Mutating a nanobody against MmeI

The target is the type IIL restriction-modification enzyme MmeI from Corynebacterium.

Target sequence: MDGGNYLFTDDQFREFLSRDPEARQYFHPWIGCKEFLHGYHRRVLWTGDMSPAELEAHPFIAERVKAVHDFRLQSSSTQTVRLAGKPQRFHVENMPDGKSIVVPKVSSERRRYIPLGMIEPETFASDLVFLIPNASLFLFGVLHSEIHNVWMRAVAGRLKSDYRYSAGVVYNNFVFPGVTDKQRKDVEEAAQRVLNARGNYKDVMLADMYDPDDEWMYPELFGAHSELDSAVAQCYGFALDGLEHDEKEQFILSELLTRHAKIVS

Starting nanobody, numbered sequentially along the chain: EVQLVESGGGVVQPGGSLRLSCAASGSISRINVMAWYRQAPGKQRELVALIFSTGVKVSADSVKGRFTISRVNAKDTVYLQMNSLRPEDTALYYCYMLNLGRRGSSGYWGQGTLVTVSS

The predicted pose of the binder on its target:
Amino acid sequence: MDGGNYLFTDDQFREFLSRDPEARQYFHPWIGCKEFLHGYHRRVLWTGDMSPAELEAHPFIAERVKAVHDFRLQSSSTQTVRLAGKPQRFHVENMPDGKSIVVPKVSSERRRYIPLGMIEPETFASDLVFLIPNASLFLFGVLHSEIHNVWMRAVAGRLKSDYRYSAGVVYNNFVFPGVTDKQRKDVEEAAQRVLNARGNYKDVMLADMYDPDDEWMYPELFGAHSELDSAVAQCYGFALDGLEHDEKEQFILSELLTRHAKIVS
Amino acid sequence: EVQLVESGGGVVQPGGSLRLSCAASGSISRINVMAWYRQAPGKQRELVALIFSTGVKVSADSVKGRFTISRVNAKDTVYLQMNSLRPEDTALYYCYMLNLGRRGSSGYWGQGTLVTVSS
Repeated sequence: MDGGNYLFTDDQFREFLSRDPEARQYFHPWIGCKEFLHGYHRRVLWTGDMSPAELEAHPFIAERVKAVHDFRLQSSSTQTVRLAGKPQRFHVENMPDGKSIVVPKVSSERRRYIPLGMIEPETFASDLVFLIPNASLFLFGVLHSEIHNVWMRAVAGRLKSDYRYSAGVVYNNFVFPGVTDKQRKDVEEAAQRVLNARGNYKDVMLADMYDPDDEWMYPELFGAHSELDSAVAQCYGFALDGLEHDEKEQFILSELLTRHAKIVS
Repeated sequence: EVQLVESGGGVVQPGGSLRLSCAASGSISRINVMAWYRQAPGKQRELVALIFSTGVKVSADSVKGRFTISRVNAKDTVYLQMNSLRPEDTALYYCYMLNLGRRGSSGYWGQGTLVTVSS
């Protein structure tokens, strides 16, 4: 909670830098769930490592730090009031060390695939996304497959009609396949083709690409997803070809729960 | 300690019906999956039906159209309505409840209730 003092649009960021060009070093790209799905980022002013002398050298930053302090003191939240004594810090501080998978915590029930992505370690994220740090392409591929999405839809909670992806319930209880080196490479290559296919549709938001009514518009992408789904199914030894939609989902859930029960017992 | 208590088993003629129930004694913070398994003499335990807290259901092919699973979350209770019973449905029926927790999962098994289908 910062009262909007640390989050900047591109225009606000450019205007701020016109007054203090050397402040650029204290800004980072920032995404929340909406920014991720819509293909843009905002900027966050990161003051956590600034000394008092650095703050004095940057009066417009110091002005924002003071405004955050005043905002937090006026809050009815005990946690926010407690943070008023630390105006240089965000309400919640969590920086990824390497590439991370971004999972939106809330997703429309209509989507066949939750739109996942990968971000660089320099990008800050809101607490409205789930981050999986130090993620491989293999992990990304398995999570972006139909098998993981069937699991998510069965076990995830709801926020009204939307799915709520929680790490503890959905991710931590998902049974991953044991794989050979070849199977791992096949999944990684298919996952890379999904990412490459997204890059071919410039100026299209992830939210639009993964609207199930519009999949026909993105044949390269969903062709790559079909290849990914086949590669992940092979990792599990699942024979899914020819199964009707409901029959396929029941087969996947029965198999995943049988494996899960063996691990828990 | 949590215990699952099954009831509703018994002896019934072919074509008859039974309703199994299973309730948790004690507190389970959240039950994500409730299920019924069965084991006939000399056979492996097999899934009969399961239901997720989301309402998603899975049934074995051998019981589709004849058995219906349901749950009442407020009572931590699962039911199995068994219709059109056949001799091959004779088995010990086990209740299973699964908590998918943030720090680990806990699975709970009942002691079983015997269903005998014979003329």

All structures and effects described here are model predictions, untested by experiment.

Q: In round 1, what do the nanobody mutations Val33Ile in CDR1 and Val56Asp in CDR2 do?

A: Predicted affinity decreases, so the starting sequence remains the working design. Val33 rests against target Leu257, and Val56 grazes target Ala154 and Leu253. The variant has no reliable pose, but a charge beside these nonpolar residues may be unwelcome.

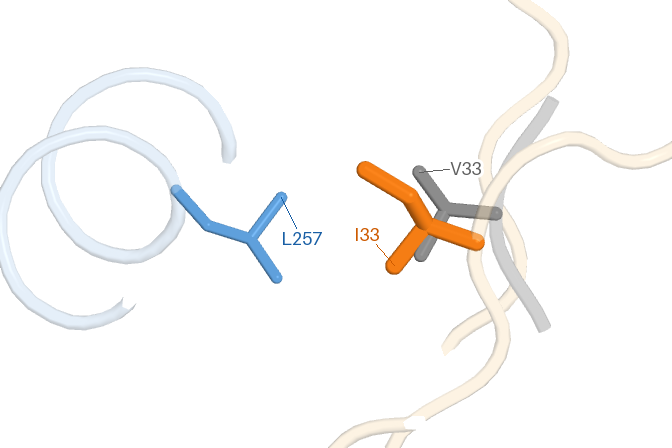
Val33Ile beside target Leu257, with the old side chain gray, the new one orange and the target blue. The close-ups each come from a single predicted structure, whose polar contacts are dashed; only those that persist from model to model count as bonds in the text.

Q: What about Arg30Lys (CDR1), Phe52Tyr (CDR2) and Leu100Lys (CDR3)?

A: Computed binding goes down sharply. Arg30 has no lasting contact, whereas Phe52 lies against target Ala154, Val155 and Leu253, and Leu100 against target Trp151, Val155 and Asn173. The variant cannot be placed confidently; a hydroxyl and a charge probably suit this largely hydrophobic surface poorly.

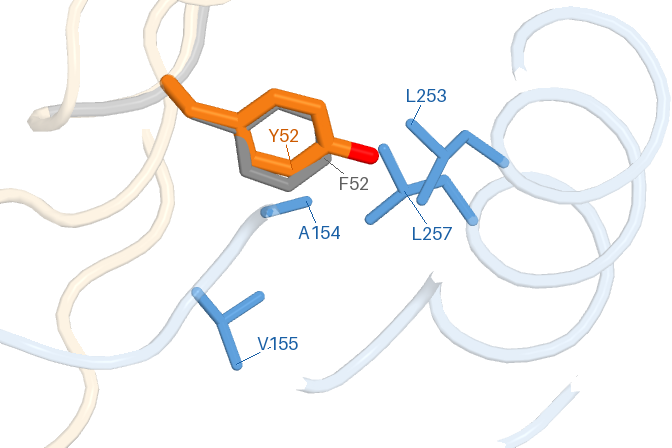
Phe52Tyr overlaid on the earlier pose, near target Ala154, Val155 and Leu253.

Q: How do Leu100Met and Arg102Glu in CDR3 fare?

A: Predicted affinity increases greatly, and both enter the working design. Flexible, nonpolar Met100 keeps leucine's partners and also reaches target Val169. Where Arg102 leaned on target Gly168, Glu102 hydrogen-bonds to that residue's backbone and to target Ser166. Either mutation could account for the gain.

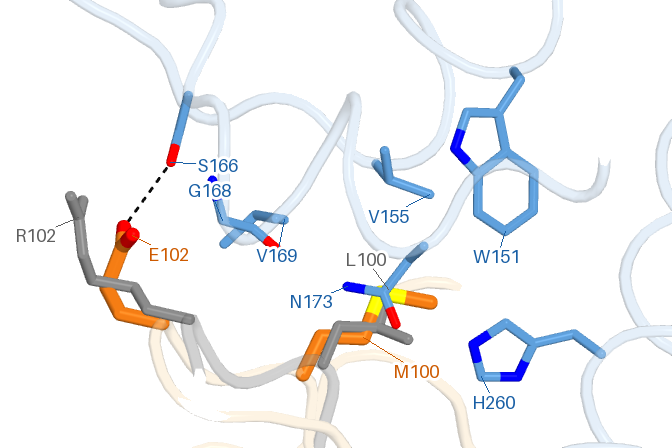
Leu100Met and Arg102Glu with target Trp151, Ser166, Gly168 and Val169.

Q: Round 4 adds Leu98Asp and Glu102Ile in CDR3. What follows?

A: Computed binding is about unchanged, and neither is kept. Asp98 swaps packing against target His260 for a hydrogen bond, while Ile102 forfeits glutamate's hydrogen bonds. The nanobody shifts, and its Met100 leaves target Val155 and Val169. Gains and losses may cancel.

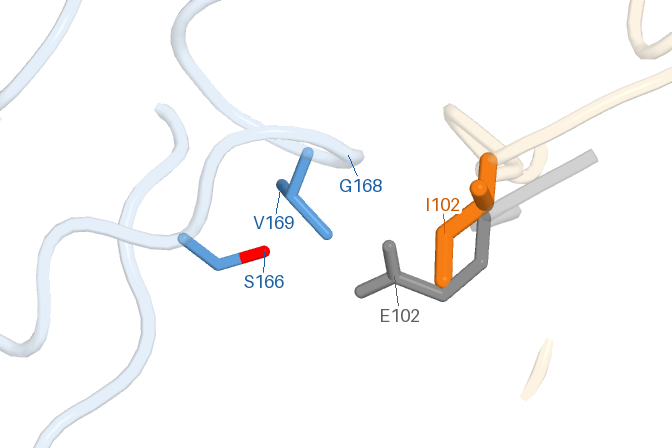
Glu102Ile near target Ser166, Gly168 and Val169.

Q: What comes of Ile31Asn in CDR1 with Arg103Ser and Gly107Gln in CDR3?

A: They are predicted to boost binding and are carried forward. Ile31 had no steady partner, but Asn31 touches target Val169 and hydrogen-bonds to its backbone. Gln107 settles against target Val264, which glycine only grazed, and bonds to the backbone of target Ala261. Both amides seem suited to exposed backbone, while position 103 has no stable contact before or after.

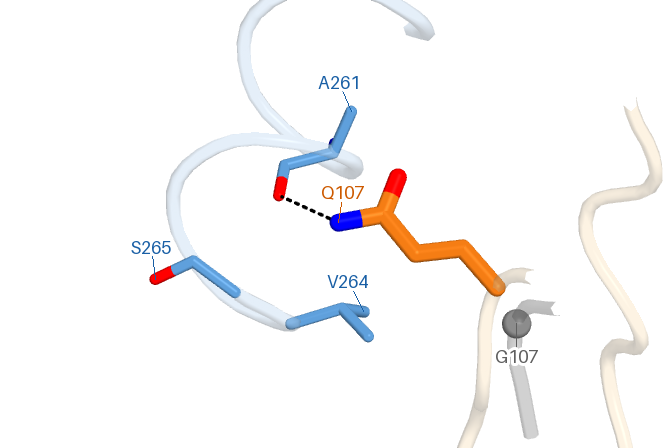
Gly107Gln with target Ala261, Val264 and Ser265.

Q: How does the design respond to Asn31His and, in CDR2, Val58Leu?

A: The pair is expected to hurt. His31 moves its hydrogen bond from the backbone of target Val169 to that of Val155, and Leu58 adds target Ser254 to Gln250 and Leu253. However, nanobody Val33, Phe52 and Met100 each lose a partner, suggesting that the larger residues disturb nearby packing.

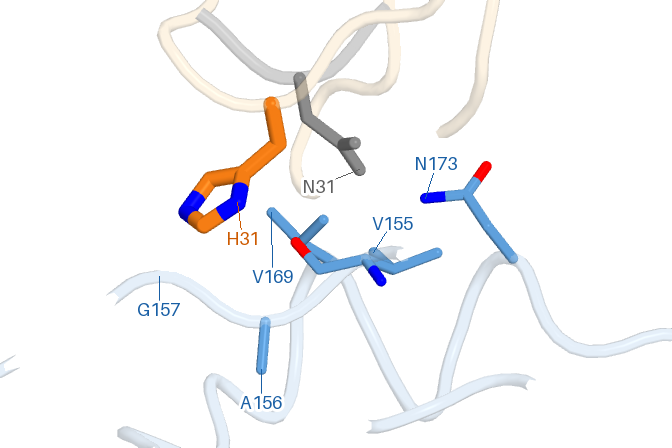
Asn31His near target Val155 and Val169.

Q: And Asn31Tyr with the CDR2 mutation Ser59Arg?

A: Computed binding goes down. Tyr31 loses asparagine's hold on target Val169, perhaps because the ring does not fit there. Arg59, like serine, only brushes target Gln250, and the nanobody's framework Lys64 loses its hydrogen bond to that residue.

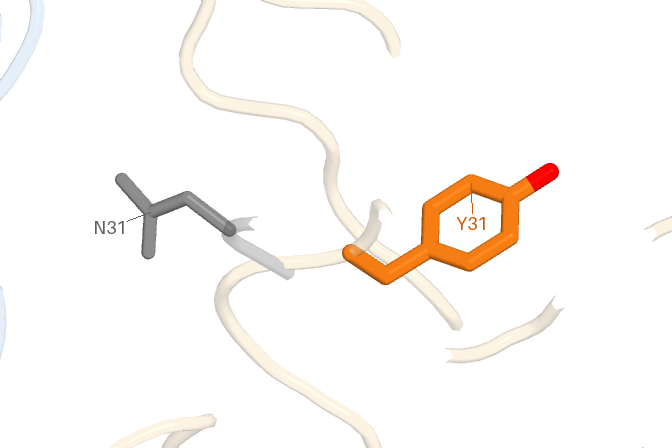
Asn31Tyr, with the earlier nanobody overlaid on the new pose.

Q: Round 8 combines Val56Tyr with Ser105Lys and Gln107Asn in CDR3. What happens?

A: Predicted affinity decreases steeply. Tyr56 trades target Ala154 for Leu253, and Lys105 loses serine's hydrogen bond to target His260. The shorter Asn107 bonds to that histidine's backbone, leaving target Ala261 and Val264. The pose shifts and nanobody Thr54 no longer nestles against target Ala154 and Val155, so the cost may be widely spread.

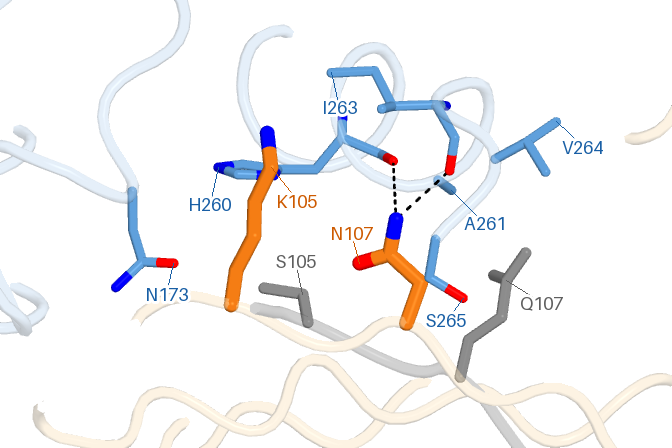
Ser105Lys and Gln107Asn with target His260, Ala261 and Val264.

Q: What is the effect of Phe52His with Gly101Leu and Ser105Thr in CDR3?

A: They are predicted to diminish binding. Phe52 spans target Trp151, Ala154, Val155, Leu253 and Leu257; the smaller, more polar histidine retains only Leu257 as the nanobody shifts. Leu101 merely skims the surface, and Thr105 bonds to target Asn173 instead of His260. New hydrogen bonds elsewhere apparently cannot replace the lost packing.

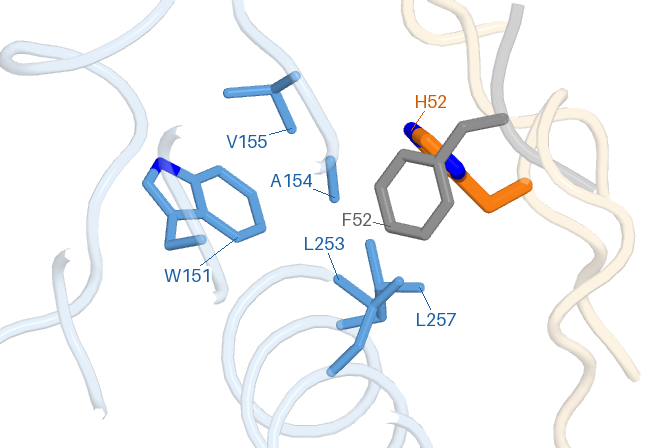
Phe52His among target Trp151, Ala154, Val155, Leu253 and Leu257.

Q: What do Met100Gln and Ser106Val in CDR3 bring?

A: Computed binding goes far down, and no dependable pose emerges. Ser106 hardly meets target Val264, whereas Met100 sits against target Trp151, Asn173 and His260. Replacing its thioether with a polar amide is the likelier cause, though that change is not isolated.

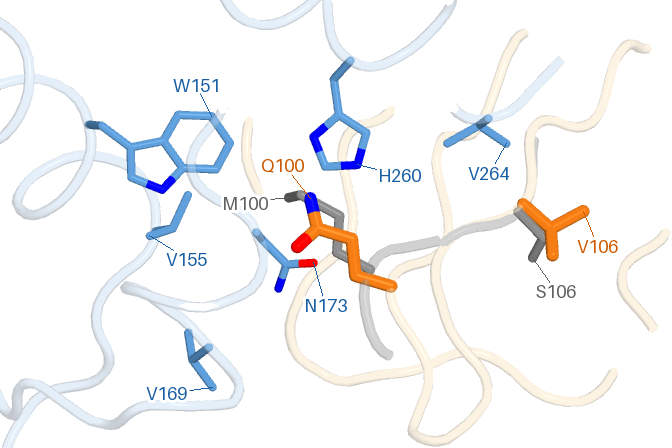
Met100Gln and Ser106Val overlaid on the earlier pose, near target Trp151, His260 and Val264.

Q: How about Thr54Tyr and Val56Leu, both in CDR2?

A: These are expected to hurt badly. Tyr54 keeps threonine's hydrogen bond to the backbone of target Ala154 but loses target Val155, and Leu56 only grazes the alanine that valine rested on. Nanobody Phe52 parts from target Trp151 and Leu253, suggesting that bulkier neighbours unseat it.

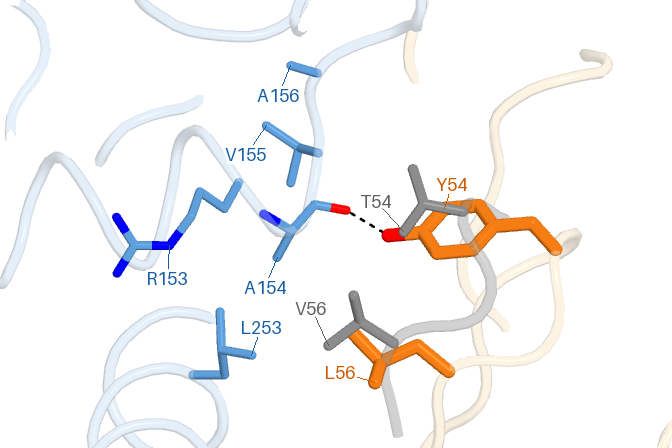
Thr54Tyr and Val56Leu near target Ala154, Val155 and Leu253.

Q: Round 12 tries Arg30Ser and Glu102Asp. What is the result?

A: Predicted affinity increases, and both join the working design. Contacts do not explain this: position 30 has no steady partner either way, and Asp102 gives up glutamate's contact with target Gly168. Reduced positive charge is one possible reason.

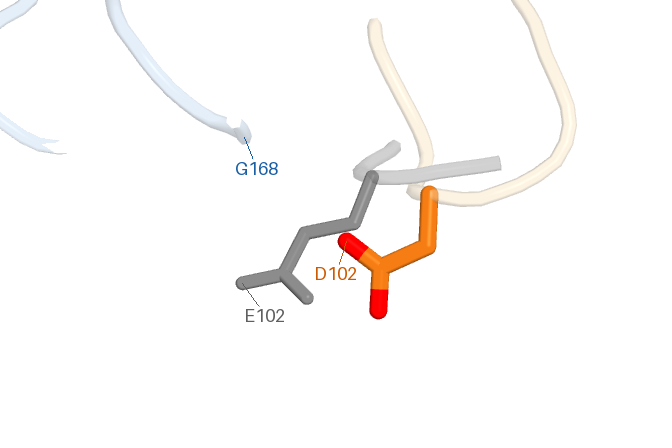
Glu102Asp near target Gly168.

Q: What happens with Leu50Ile in CDR2, Met100Phe and Ser105Gly?

A: Computed binding goes down heavily. Ile50 keeps target Leu257 and adds Ser254. Both Phe100 and Gly105 abandon target His260, the ring picking up target Val155 and the glycine backbone bonding to target Asn173. Nanobody Phe52 loses target Trp151 and Leu257, possibly crowded by the rigid new ring.

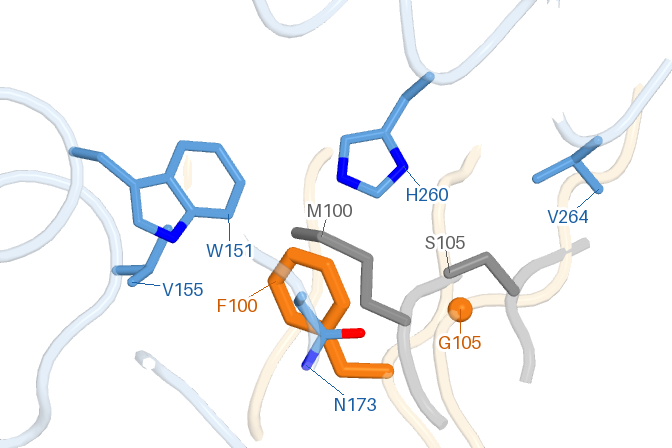
Met100Phe and Ser105Gly with target Trp151, Val155, Asn173 and His260.

Q: Where do Val56Met and Ser106Leu lead?

A: They are predicted to diminish binding greatly. Met56 keeps target Ala154 and adds Leu253, Leu106 remains as peripheral as serine, and nanobody Gln107 gains packing against target Ala261. These contacts leave the decline unexplained.

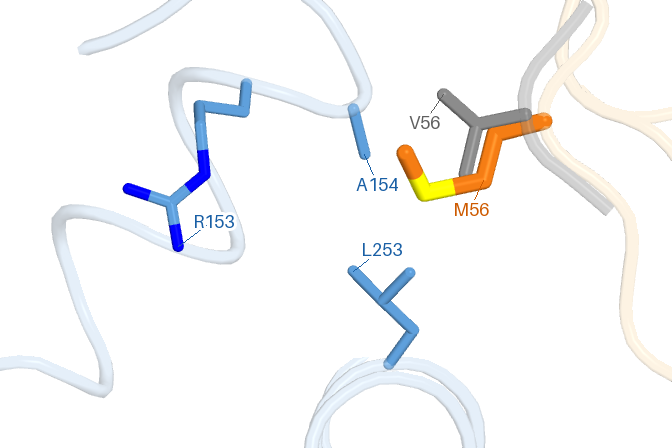
Val56Met near target Arg153, Ala154 and Leu253.

Q: How do Asn31Thr, Phe52Arg and, at the base of CDR3, Tyr96Ile perform?

A: Predicted affinity decreases sharply, with no trustworthy pose. Asn31 had bonded to the backbone of target Val169, while Tyr96 scarcely reached target Ala261. Placing arginine's charge in the hydrophobic patch that Phe52 covered is plausibly the main cost.

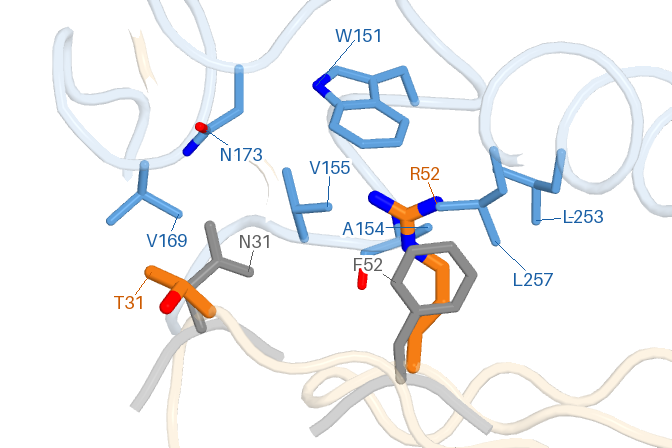
Phe52Arg and Asn31Thr overlaid on the earlier pose, near target Trp151, Val169 and Leu253.

Q: What results from Leu50Phe, Phe52Asn and Met100Tyr?

A: The combination is expected to hurt severely, and its placement is uncertain. Leu50 and Phe52 had shared target Leu257, and Met100 had met target Trp151. Small, polar asparagine probably cannot cover this surface, and rings at the other two positions do not compensate.

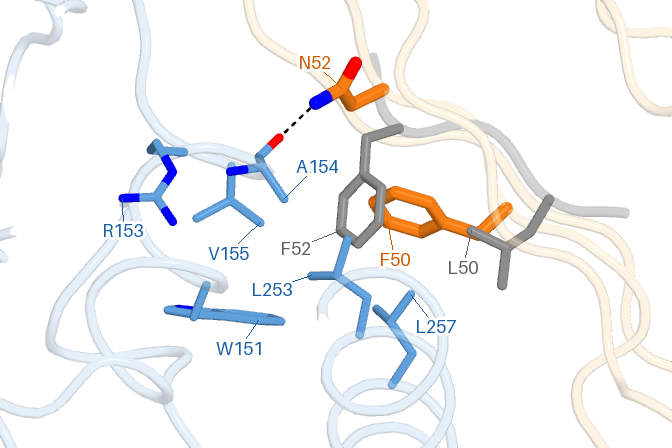
Phe52Asn and Leu50Phe near target Trp151, Leu253 and Leu257.

The best design overall is the working design from round 12, carrying Arg30Ser, Ile31Asn, Leu100Met, Arg102Asp, Arg103Ser and Gly107Gln. Its predicted binding is far better than that of the starting nanobody.

Final sequence: EVQLVESGGGVVQPGGSLRLSCAASGSISSNNVMAWYRQAPGKQRELVALIFSTGVKVSADSVKGRFTISRVNAKDTVYLQMNSLRPEDTALYYCYMLNMGDSGSSQYWGQGTLVTVSS

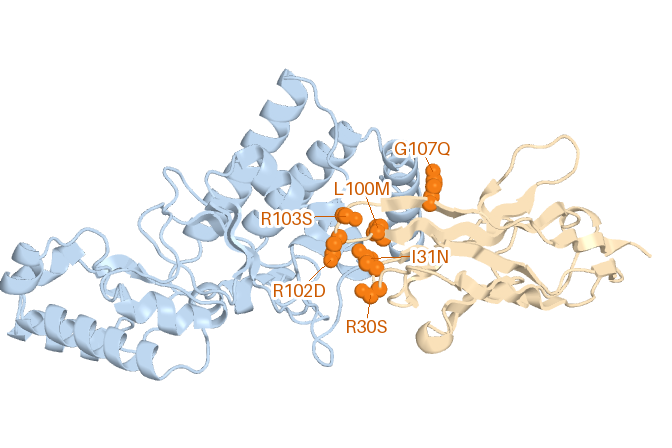
The final complex, with the target pale blue, the nanobody pale orange and mutated side chains as orange spheres.

For this target, the predictions favor a hydrophobic centre. Nanobody Phe52 bridges the target helices bearing Trp151 and Leu253, with aliphatic Val33, Leu50 and Val58 alongside. Flexible Met100 meets target Trp151 and joins nanobody Leu98 against target His260.

Around that centre, they favor neutral polar side chains on the nanobody: Asn31 and Thr54 for bonding to target backbone, Ser105 for target His260, and Gln107 for reaching target Val264. Every improvement also removes an arginine, at nanobody position 30, 102 or 103, though never in isolation.

The predictions disfavor designs with polar or charged replacements at nanobody positions 52 and 100, rings at 31, 54 or 100, or a larger or charged residue at 56. Because the mutations always come in groups, each of these preferences is an inference.